The starting design was an antibody Fv modelled against a (2Fe-2S) ferredoxin domain-containing protein from Eubacteriales. Its heavy chain (HC) lay mainly along a target helix, while its light chain (LC) covered the start of that helix and the neighbouring loops.

Target sequence: MKFSVCVGSACHVKGSYNVLLTLRQLVEEYSLHDQVEVAQMFCDGECVEGVKVRIDDQEIVSLTGAGTRDFFFEKCGHLIEQQ

Starting design: VH: QVQLQQPGAELVKPGASVKLSCKASGYTITDYEMNWVKQRPGQGLEWIGNIVALFDFINYNERFKSKATLTVDTSSSTAYMQLSSLTSDDSAVYYCARAELLDGGMDYWGQGTLVTVSA VL: EIVMTQAAPSVPVTPGESVSISCRSSKSLLDLDGNTWLYWFLQRPGQSPQLLIYRVSNRFSGVPDRFSGSGSGTAFTLRISRVEAEDVGVYYCLQDYSKEDTFGAGTKLELK

Predicted complex (target, then binder):
């Protein structure tokens, strides 16, 4: 599982930092560093609907800081249960 | 005891480059933004750019993109700004200022370096 | 680029009076998480700027409670109650919403 968080020129950069740090903290909290990668990407769109996150180099979603934890459990909950 | 230490003054010739230092102590330099701010005598504050070493991000004010280059040496806890092709318009005080990644705001400032560009 | 406008270049005040300093942004500073990225700084004569207020209304550590911030969206106010002589200096607003931070031009607080 790979999450690529957008830090593009038009984005609200503090929102991107929030999403990045939250995802990294959750990976550490649940010991998923071997199964989940959190990376950064450059995107050229506006972040009107939130911080853009690409999942496994394919789909793109938009996140707020507040919504990042629920998103993580939606995508990674099965990996936590395998422990 | 957060401190940002800058040299007091730099005297440089037109056309040259100068590399300004900002030594951080009392915190881990990679956990914060380092911002650079210009102030000409009797003028307001101009944001030049910032560097976020944790994420390898450098952001420039478009007006300074060809003038300034920001770096961080994590082993010495020192941020640098290089100013190139100096002219008299570059004569100013240059501040470094840290900011928290999530809360923002430049909470601790250096004392500034006065750069004087003179033949 | 987000333009920050402080319409008053200077404000005269008598010690003990209250004063308000205004700042406007060309774009809303409110993000989708409900945070508003507006900051206030004081630069006393001969000193580095110092942070007073972060995210509209939060006083930075050590800042007296006679300083307060308010506003929303694109219009912001710094209020200083019972002005003291040490409050003299230039007040700047800053936006930290976009990747490129911008300062207002500053408002100089002067004693009458």
């Amino acid at each position: 599982m790979k999450f690529s968080v957008c830090v593009g020129s038009a984005c609200h950069v503090k929102g991107s930092y929030n999403v990045l740090l939250t995802l990294r903290q959750l990976v550490e909290e649940y010991s998923l560093h071997d199964q989940v990668e959190v990376a950064q990407m450059f995107c050229d769109g506006e972040c009107v609907e939130g911080v853009k996150v690409r999942i496994d180099d394919q789909e793109i979603v938009s996140l707020t800081g507040a919504g990042t934890r629920d998103f993580f459990f939606e995508k990674c909950g099965h990996l936590i249960e395998q422990q | 005891q957060v401190q940002l230490q800058q040299p007091g003054a730099e005297l440089v010739k037109p056309g040259a480059s100068v590399k300004l230092s900002c030594k951080a102590s009392g915190y881990t330099i990679t956990d914060y933004e380092m911002n650079w701010v210009k102030q000409r005598p009797g003028q307001g504050l101009e944001w030049i750019g910032n560097i976020v070493a944790l994420f390898d991000f450098i952001n420039y004010n478009e007006r300074f993109k060809s003038k300034a280059t920001l770096t961080v040496d994590t082993s010495s806890s020192t941020a640098y700004m290089q100013l190139s092709s100096l002219t008299s318009d570059d004569s100013a005080v240059y501040y470094c200022a840290r900011a928290e990644l999530l809360d923002g705001g430049m909470d601790y400032w250096g004392q500034g370096t006065l750069v004087t560009v003179s033949a | 680029e987000i333009v920050m406008t402080q319409a008053a270049p200077s404000v005269p005040v008598t010690p003990g009076e209250s004063v308000s300093i205004s700042c406007r942004s060309s774009k809303s500073l409110l993000d989708l998480d409900g945070n508003t990225w507006l900051y206030w700084f004081l630069q006393r004569p001969g000193q580095s700027p110092q942070l007073l207020i972060y995210r509209v209304s939060n006083r930075f550590s050590g800042v007296p409670d006679r300083f307060s911030g308010s506003g929303s969206g694109t219009a912001f106010t710094l209020r200083i109650s019972r002005v003291e002589a040490e409050d003299v200096g230039v007040y700047y607003c800053l936006q930290d919403y976009s990747k490129e931070d911008t300062f207002g031009a500053g408002t100089k607080l002067e004693l009458k």

All structures and binding changes described here are computational predictions, not experimental observations. Numbering is sequential along each chain; antibody residues carry HC or LC, and unprefixed residues belong to the target.

HC V52, HC F55, HC F57 and HC L102 formed a hydrophobic cluster around target Y17, with HC F55 extending to L20, L21, R24 and Q40. HC E33 and LC D96 made salt bridges with K14, while LC D31, LC W37 and LC Y97 surrounded H12. LC L32 and LC D33 lay near T64, and LC K99 rested against G8, S9 and V13.

## Design 1: HC F57M

The mutation HC F57M, in CDR-H2, raised predicted affinity. Phenylalanine had touched target V7 and Y17, whereas methionine touched only V7 in this model. The gain may therefore reflect an easier fit for a flexible side chain rather than added contact. This design became the parent sequence, the best so far and the basis for further mutation.

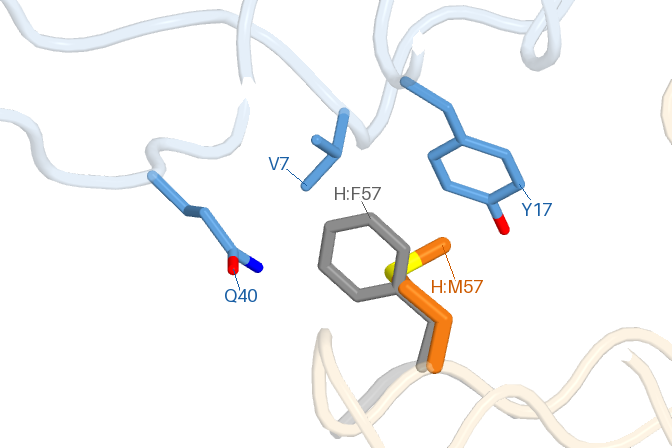
HC F57M beside target V7, Y17 and Q40, with the old side chain in gray, the new one in orange and target residues in blue. In every panel, a dashed line is a polar contact in that particular model; the text follows the consensus of the predictions, so the two can differ.

## Design 2: HC M57W

With HC M57W, the modelled interaction got weaker. Tryptophan kept the V7 contact, reached Y17 and hydrogen-bonded to Q40, and HC L101 also met Y17. These additions do not explain the decline, although methionine's advantage over both aromatic residues suggests that a rigid ring was costly here. Methionine was retained.

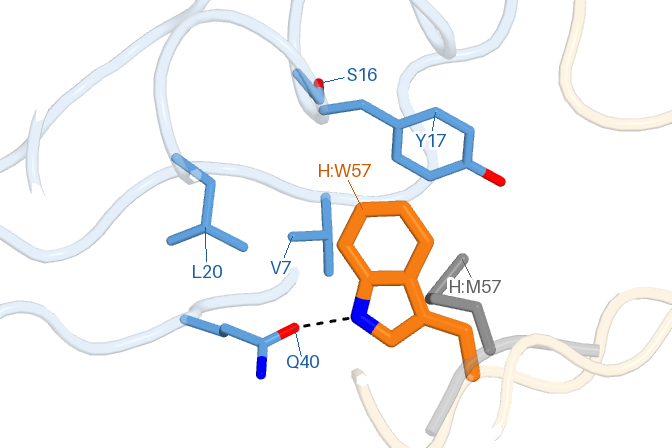
HC M57W with target V7, Y17, L20 and Q40.

## Design 3: HC F55Y and LC Y97F

Predicted affinity fell sharply when HC F55Y was combined with LC Y97F. HC F55 had spanned Y17, L20, L21, R24 and Q40, but tyrosine retained only L20, perhaps because its hydroxyl was hard to accommodate on this largely nonpolar patch. LC F97 stayed against H12 without the earlier backbone hydrogen bond. Either loss could have contributed.

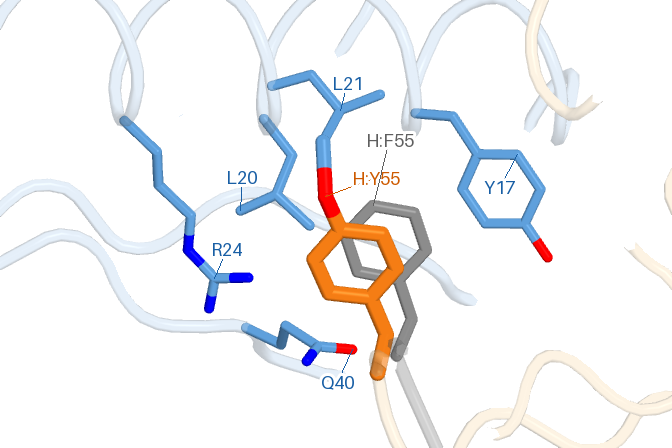
HC F55Y with target Y17, L20, L21, R24 and Q40.

## Design 4: HC F55L and HC L102I

Pairing HC F55L with HC L102I weakened the modelled interaction. HC L55 preserved the backbone hydrogen bond to Q40 but no longer packed against R24 or Q40, and HC I102 lost L21. Although HC M57 gained contact with Y17, the result suggests that this helix face rewarded reach and shape as well as hydrophobicity.

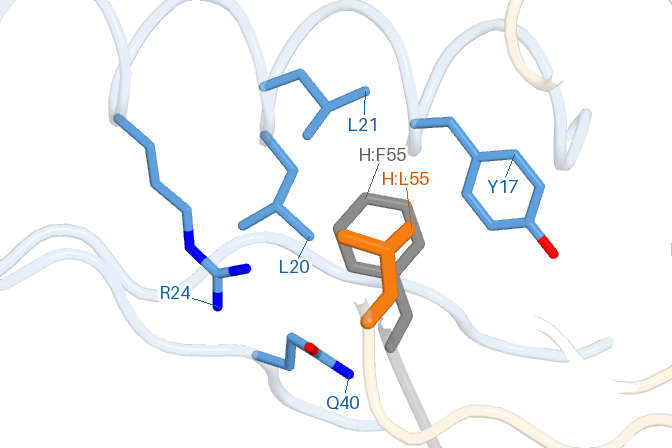
HC F55L beside target Y17, L20, L21, R24 and Q40.

## Design 5: HC E33Q and LC D33W

HC E33Q and LC D33W together lowered predicted affinity. The neutral glutamine gave up the salt bridge to K14. Tryptophan added packing against G15 and V51 but forfeited aspartate's hydrogen bonds to the backbone of G65 and A66, while LC D31 lost hold of H12. The new nonpolar contact apparently did not repay these polar losses.

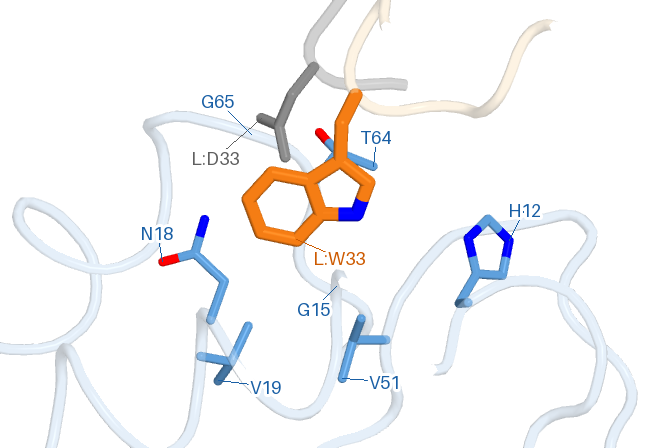
LC D33W among target H12, G15, V51, T64 and G65.

## Design 6: LC D96Q and LC S98L

The CDR-L3 mutations LC D96Q and LC S98L made the modelled interaction stronger. Glutamine replaced a salt bridge to K14 with simple packing, and leucine only grazed A10, C11 and H12, where serine had grazed C11. The contacts offer no clear explanation, though a neutral side chain may have been cheaper to bury than aspartate. Both mutations entered the parent sequence.

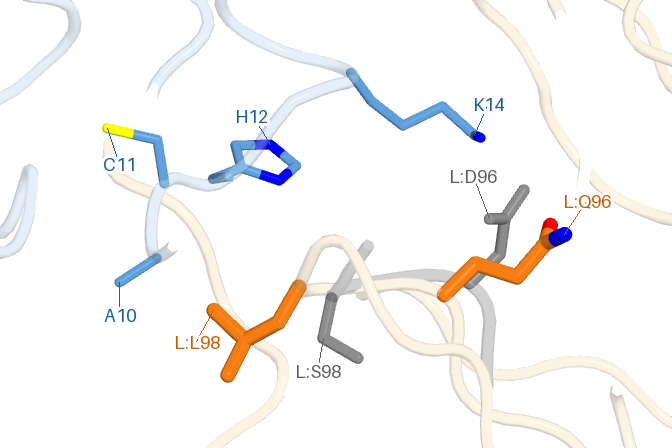
LC D96Q and LC S98L with target A10, C11, H12 and K14.

## Design 7: HC E33D, HC L102A and LC D33S

After HC E33D, HC L102A and LC D33S, predicted affinity dropped steeply. Each shortened a side chain that had engaged the target, at K14, the helix face and the G65 loop respectively. The complex could not be modelled reliably, so a loss of those contacts is plausible but unconfirmed.

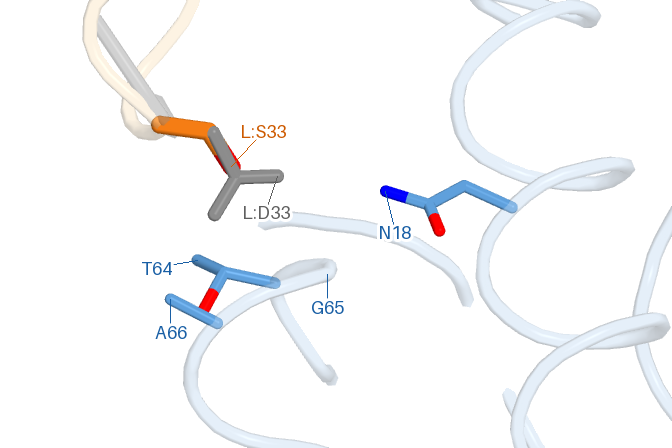
LC D33S laid onto the parent's pose, near target N18, T64, G65 and A66.

## Design 8: HC F55W and LC D33E

Introducing HC F55W with LC D33E left the modelled interaction much weaker. Tryptophan kept most of phenylalanine's contacts but lost R24; glutamate kept the hydrogen bonds to G65 and A66 but no longer packed against G65. LC Q96 also parted from K14. These modest changes hardly account for so large a decline, and the bigger side chains may have strained the fit.

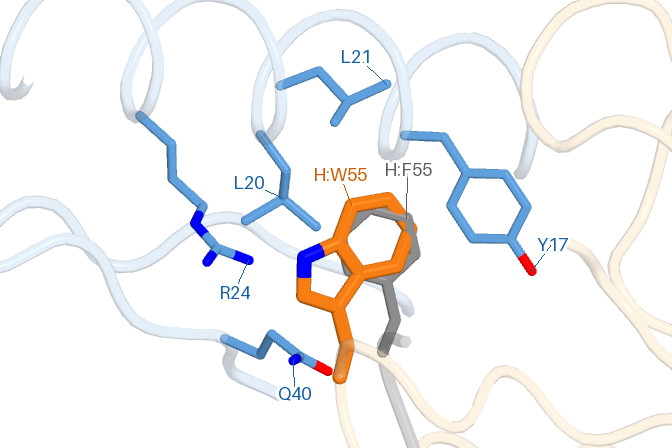
HC F55W against target Y17, L20, L21, R24 and Q40.

## Design 9: LC L32T, LC W37E and LC Y97I

With LC L32T, LC W37E and LC Y97I, predicted affinity rose. LC T32 exchanged contacts with E49 and T64 for G50, and its backbone hydrogen-bonded to H12. LC E37 gave up H12 but remained against K14, where a negative charge should be compatible. LC I97 still touched H12 and formed a main-chain hydrogen bond with the backbone of V13.

The rearrangement reached across the interface. HC E33 traded its K14 salt bridge for a hydrogen bond and packing with Y17, and the HC L54 backbone bonded to R24. Meanwhile, HC F55 lost its packing against Q40 and LC D31 its hydrogen bond to H12. Smaller light-chain residues may have let the Fv settle differently, but no single mutation can be credited. All three were carried forward.

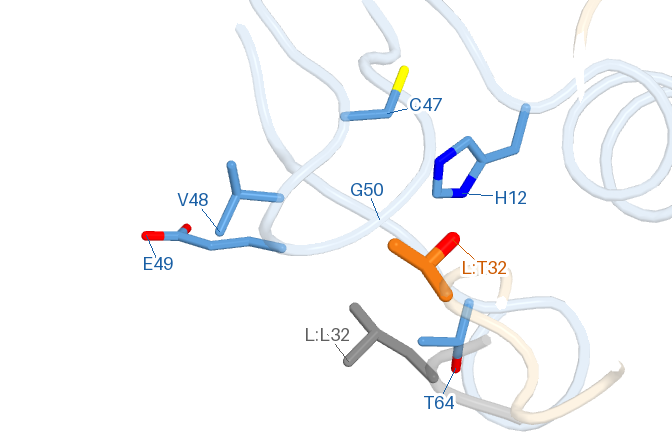
LC L32T with target H12, E49, G50 and T64.

## Design 10: LC D31N and LC K99R

LC D31N and LC K99R left predicted affinity essentially unchanged. Asparagine lay against H12 as aspartate had, suggesting that the charge was dispensable. Arginine preserved lysine's hydrogen bond to the V7 backbone and its contact with V13, losing only the packing against V7. The parent sequence was kept.

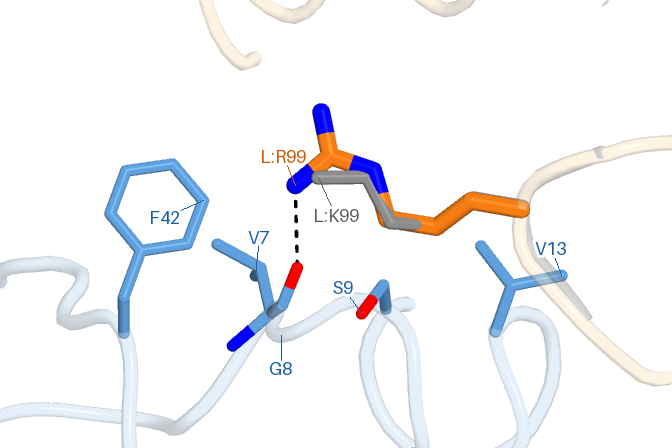
LC K99R near target V7, G8, S9 and V13.

## Design 11: HC L101I, HC L102R and LC Q96E

The combination of HC L101I, HC L102R and LC Q96E gave a weaker modelled interaction. Glutamate restored a salt bridge to K14, but the backbones of HC E100 and HC I101 no longer bonded to that lysine. HC I101 also lost L21, and HC R102 gained a hydrogen bond to N18 while leaving Y17. HC N59 replaced HC E33 as a hydrogen-bond partner of Y17. The new polar contacts seemingly failed to offset the disturbance of CDR-H3.

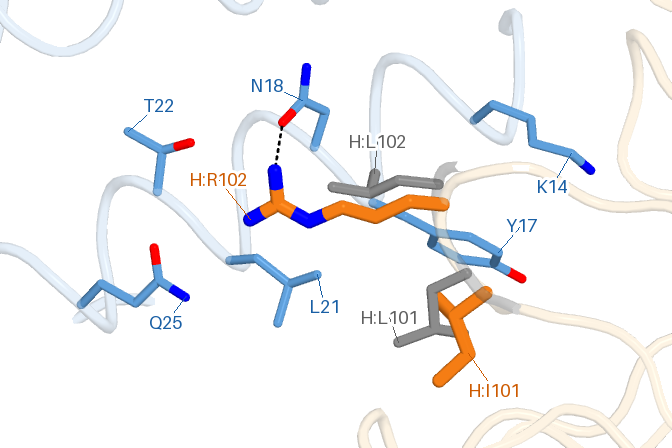
HC L102R and HC L101I beside target K14, Y17, N18 and L21.

## Design 12: LC D33H and LC I97Q

LC D33H with LC I97Q produced a large fall in predicted affinity. Histidine touched T64 but lost aspartate's hydrogen bonds to N18 and the G65 backbone. Glutamine retained isoleucine's contacts and added a hydrogen bond to H12. This points toward LC D33H as the costlier mutation, although it was not tested alone.

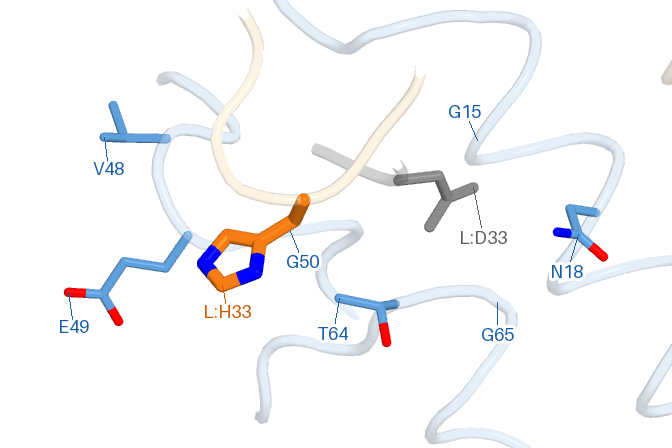
LC D33H with target N18, T64 and G65.

## Design 13: LC D31E and LC L98Q

When LC D31E and LC L98Q were introduced, the modelled interaction became far weaker. Glutamate still touched H12, while glutamine exchanged leucine's packing against A10 and H12 for a hydrogen bond to the A10 backbone. LC T32 switched its hydrogen bonding from H12 to V48, and LC D33 lost its bonds to N18 and G65, suggesting that CDR-L1 had shifted.

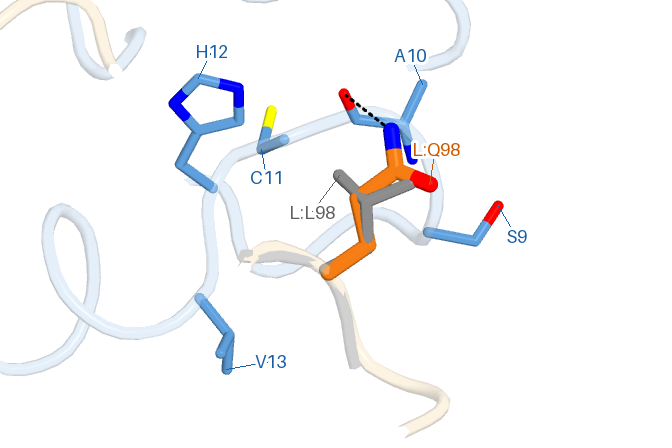
LC L98Q alongside target A10, C11 and H12.

## Design 14: HC L54I and HC L101K

HC L54I and HC L101K greatly reduced predicted affinity. In the parent, these positions had bonded through their backbones to R24 and K14 respectively, and HC L101 had covered Y17 and L21. Lysine might be unfavourable on that nonpolar surface near K14, but no dependable binding geometry emerged to support this reading.

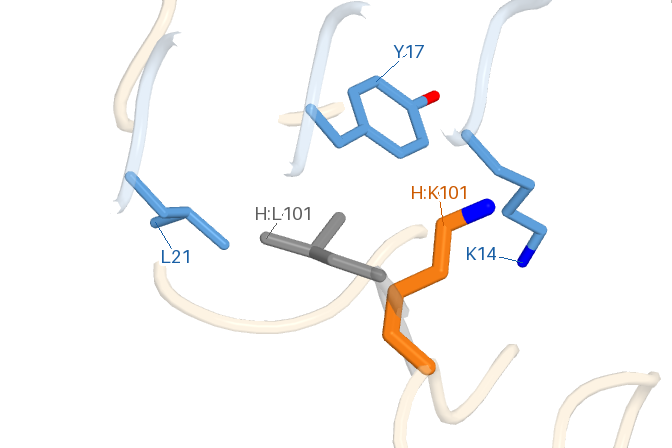
HC L101K laid onto the parent's pose, with target K14, Y17 and L21.

## Design 15: HC E33Y

The single mutation HC E33Y markedly weakened the modelled interaction. Tyrosine touched Y17 but did not reproduce glutamate's hydrogen bond. Target K14 left the backbones of HC E100 and HC L101 for HC G104, LC E37 and LC Y39, and HC L101 lost Y17. The bulky ring probably disrupted the seating of CDR-H3, which even a new salt bridge from LC E37 did not offset.

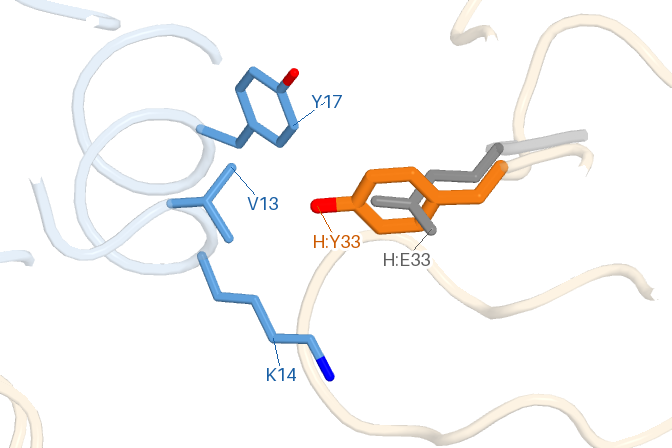
HC E33Y near target V13, K14 and Y17.

## Design 16: HC L54I, HC L102F and LC D31G

With HC L54I, HC L102F and LC D31G, predicted affinity fell. Isoleucine added contact with L21, but phenylalanine lost Y17 and glycine scarcely reached H12. Packing of HC E33 against Y17 and HC L101 against L21 also disappeared, as did the bond from LC D33 to N18. The cost may thus have been spread across both chains.

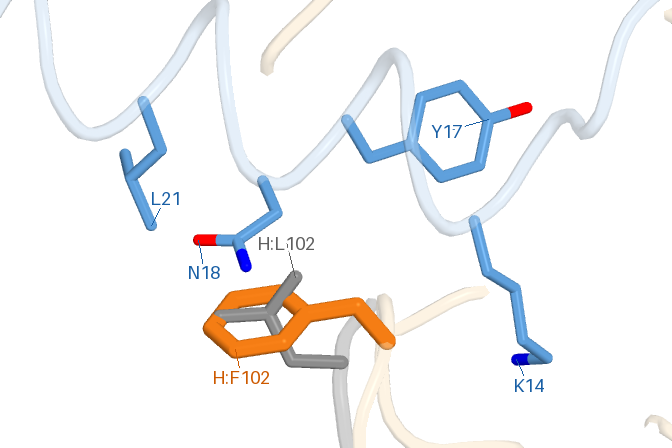
HC L102F with target K14, Y17, N18 and L21.

## Design 17: LC D31Y and LC L98Y

LC D31Y and LC L98Y made the modelled interaction much weaker. LC Y31 kept H12, reached G50 and hydrogen-bonded to the backbone of C47 and G50, apparently displacing LC T32 from H12 and G50. LC Y98 only brushed the loop against which leucine had packed, and HC L54 lost its bond to R24. Neither mutation was retained.

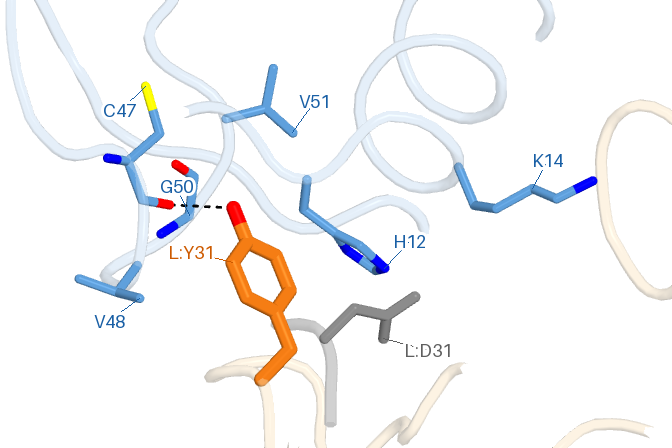
LC D31Y among target H12, C47, V48 and G50.

## The final design and the target's preferences

Design 9 was the best overall, with a confidently modelled interface and a predicted affinity far above that of the starting design. It carried HC F57M, LC L32T, LC W37E, LC D96Q, LC Y97I and LC S98L.

Final design: VH: QVQLQQPGAELVKPGASVKLSCKASGYTITDYEMNWVKQRPGQGLEWIGNIVALFDMINYNERFKSKATLTVDTSSSTAYMQLSSLTSDDSAVYYCARAELLDGGMDYWGQGTLVTVSA VL: EIVMTQAAPSVPVTPGESVSISCRSSKSLLDTDGNTELYWFLQRPGQSPQLLIYRVSNRFSGVPDRFSGSGSGTAFTLRISRVEAEDVGVYYCLQQILKEDTFGAGTKLELK

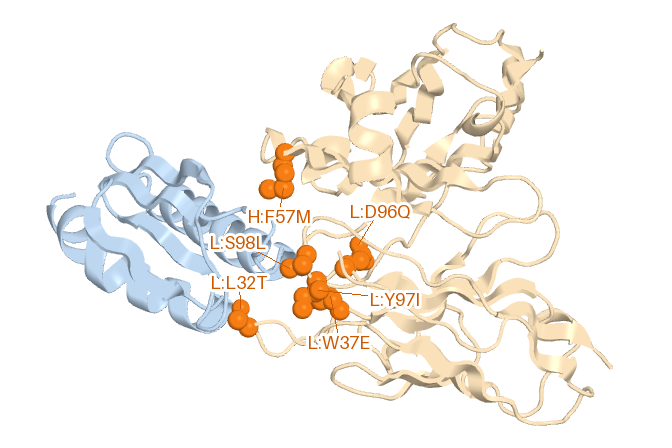
The whole final complex, with the target in pale blue, the binder in pale orange and side chains that differ from the start as orange spheres.

The predictions favoured closely fitted hydrophobic residues over target V7, Y17, L20 and L21: phenylalanine at HC 55, methionine at HC 57, and leucine at HC 101 and HC 102, supported by HC V52. They also favoured glutamate at HC 33, bonded to Y17, with K14 held by the CDR-H3 backbone. Only the preferences at HC 33 and HC 57 were isolated by single mutations; the others rest on combinations.

Around target H12 and K14, the favoured set was LC T32, LC E37, LC Q96, LC I97 and LC L98, which supplied backbone hydrogen bonds and packing without aromatic rings. A short aspartate at LC 33 linked N18 to G65. Aspartate or asparagine served at LC 31, and lysine or arginine at LC 99 engaged the V7 backbone.

The predictions disfavoured aromatic rings at HC 57, tyrosine at HC 33, and designs that replaced HC F55 or LC D33, enlarged LC 31, or put positive charge at HC 101 or HC 102. Overall, they favoured preserving the helix packing and backbone hydrogen bonds over adding bulk or a salt bridge to K14.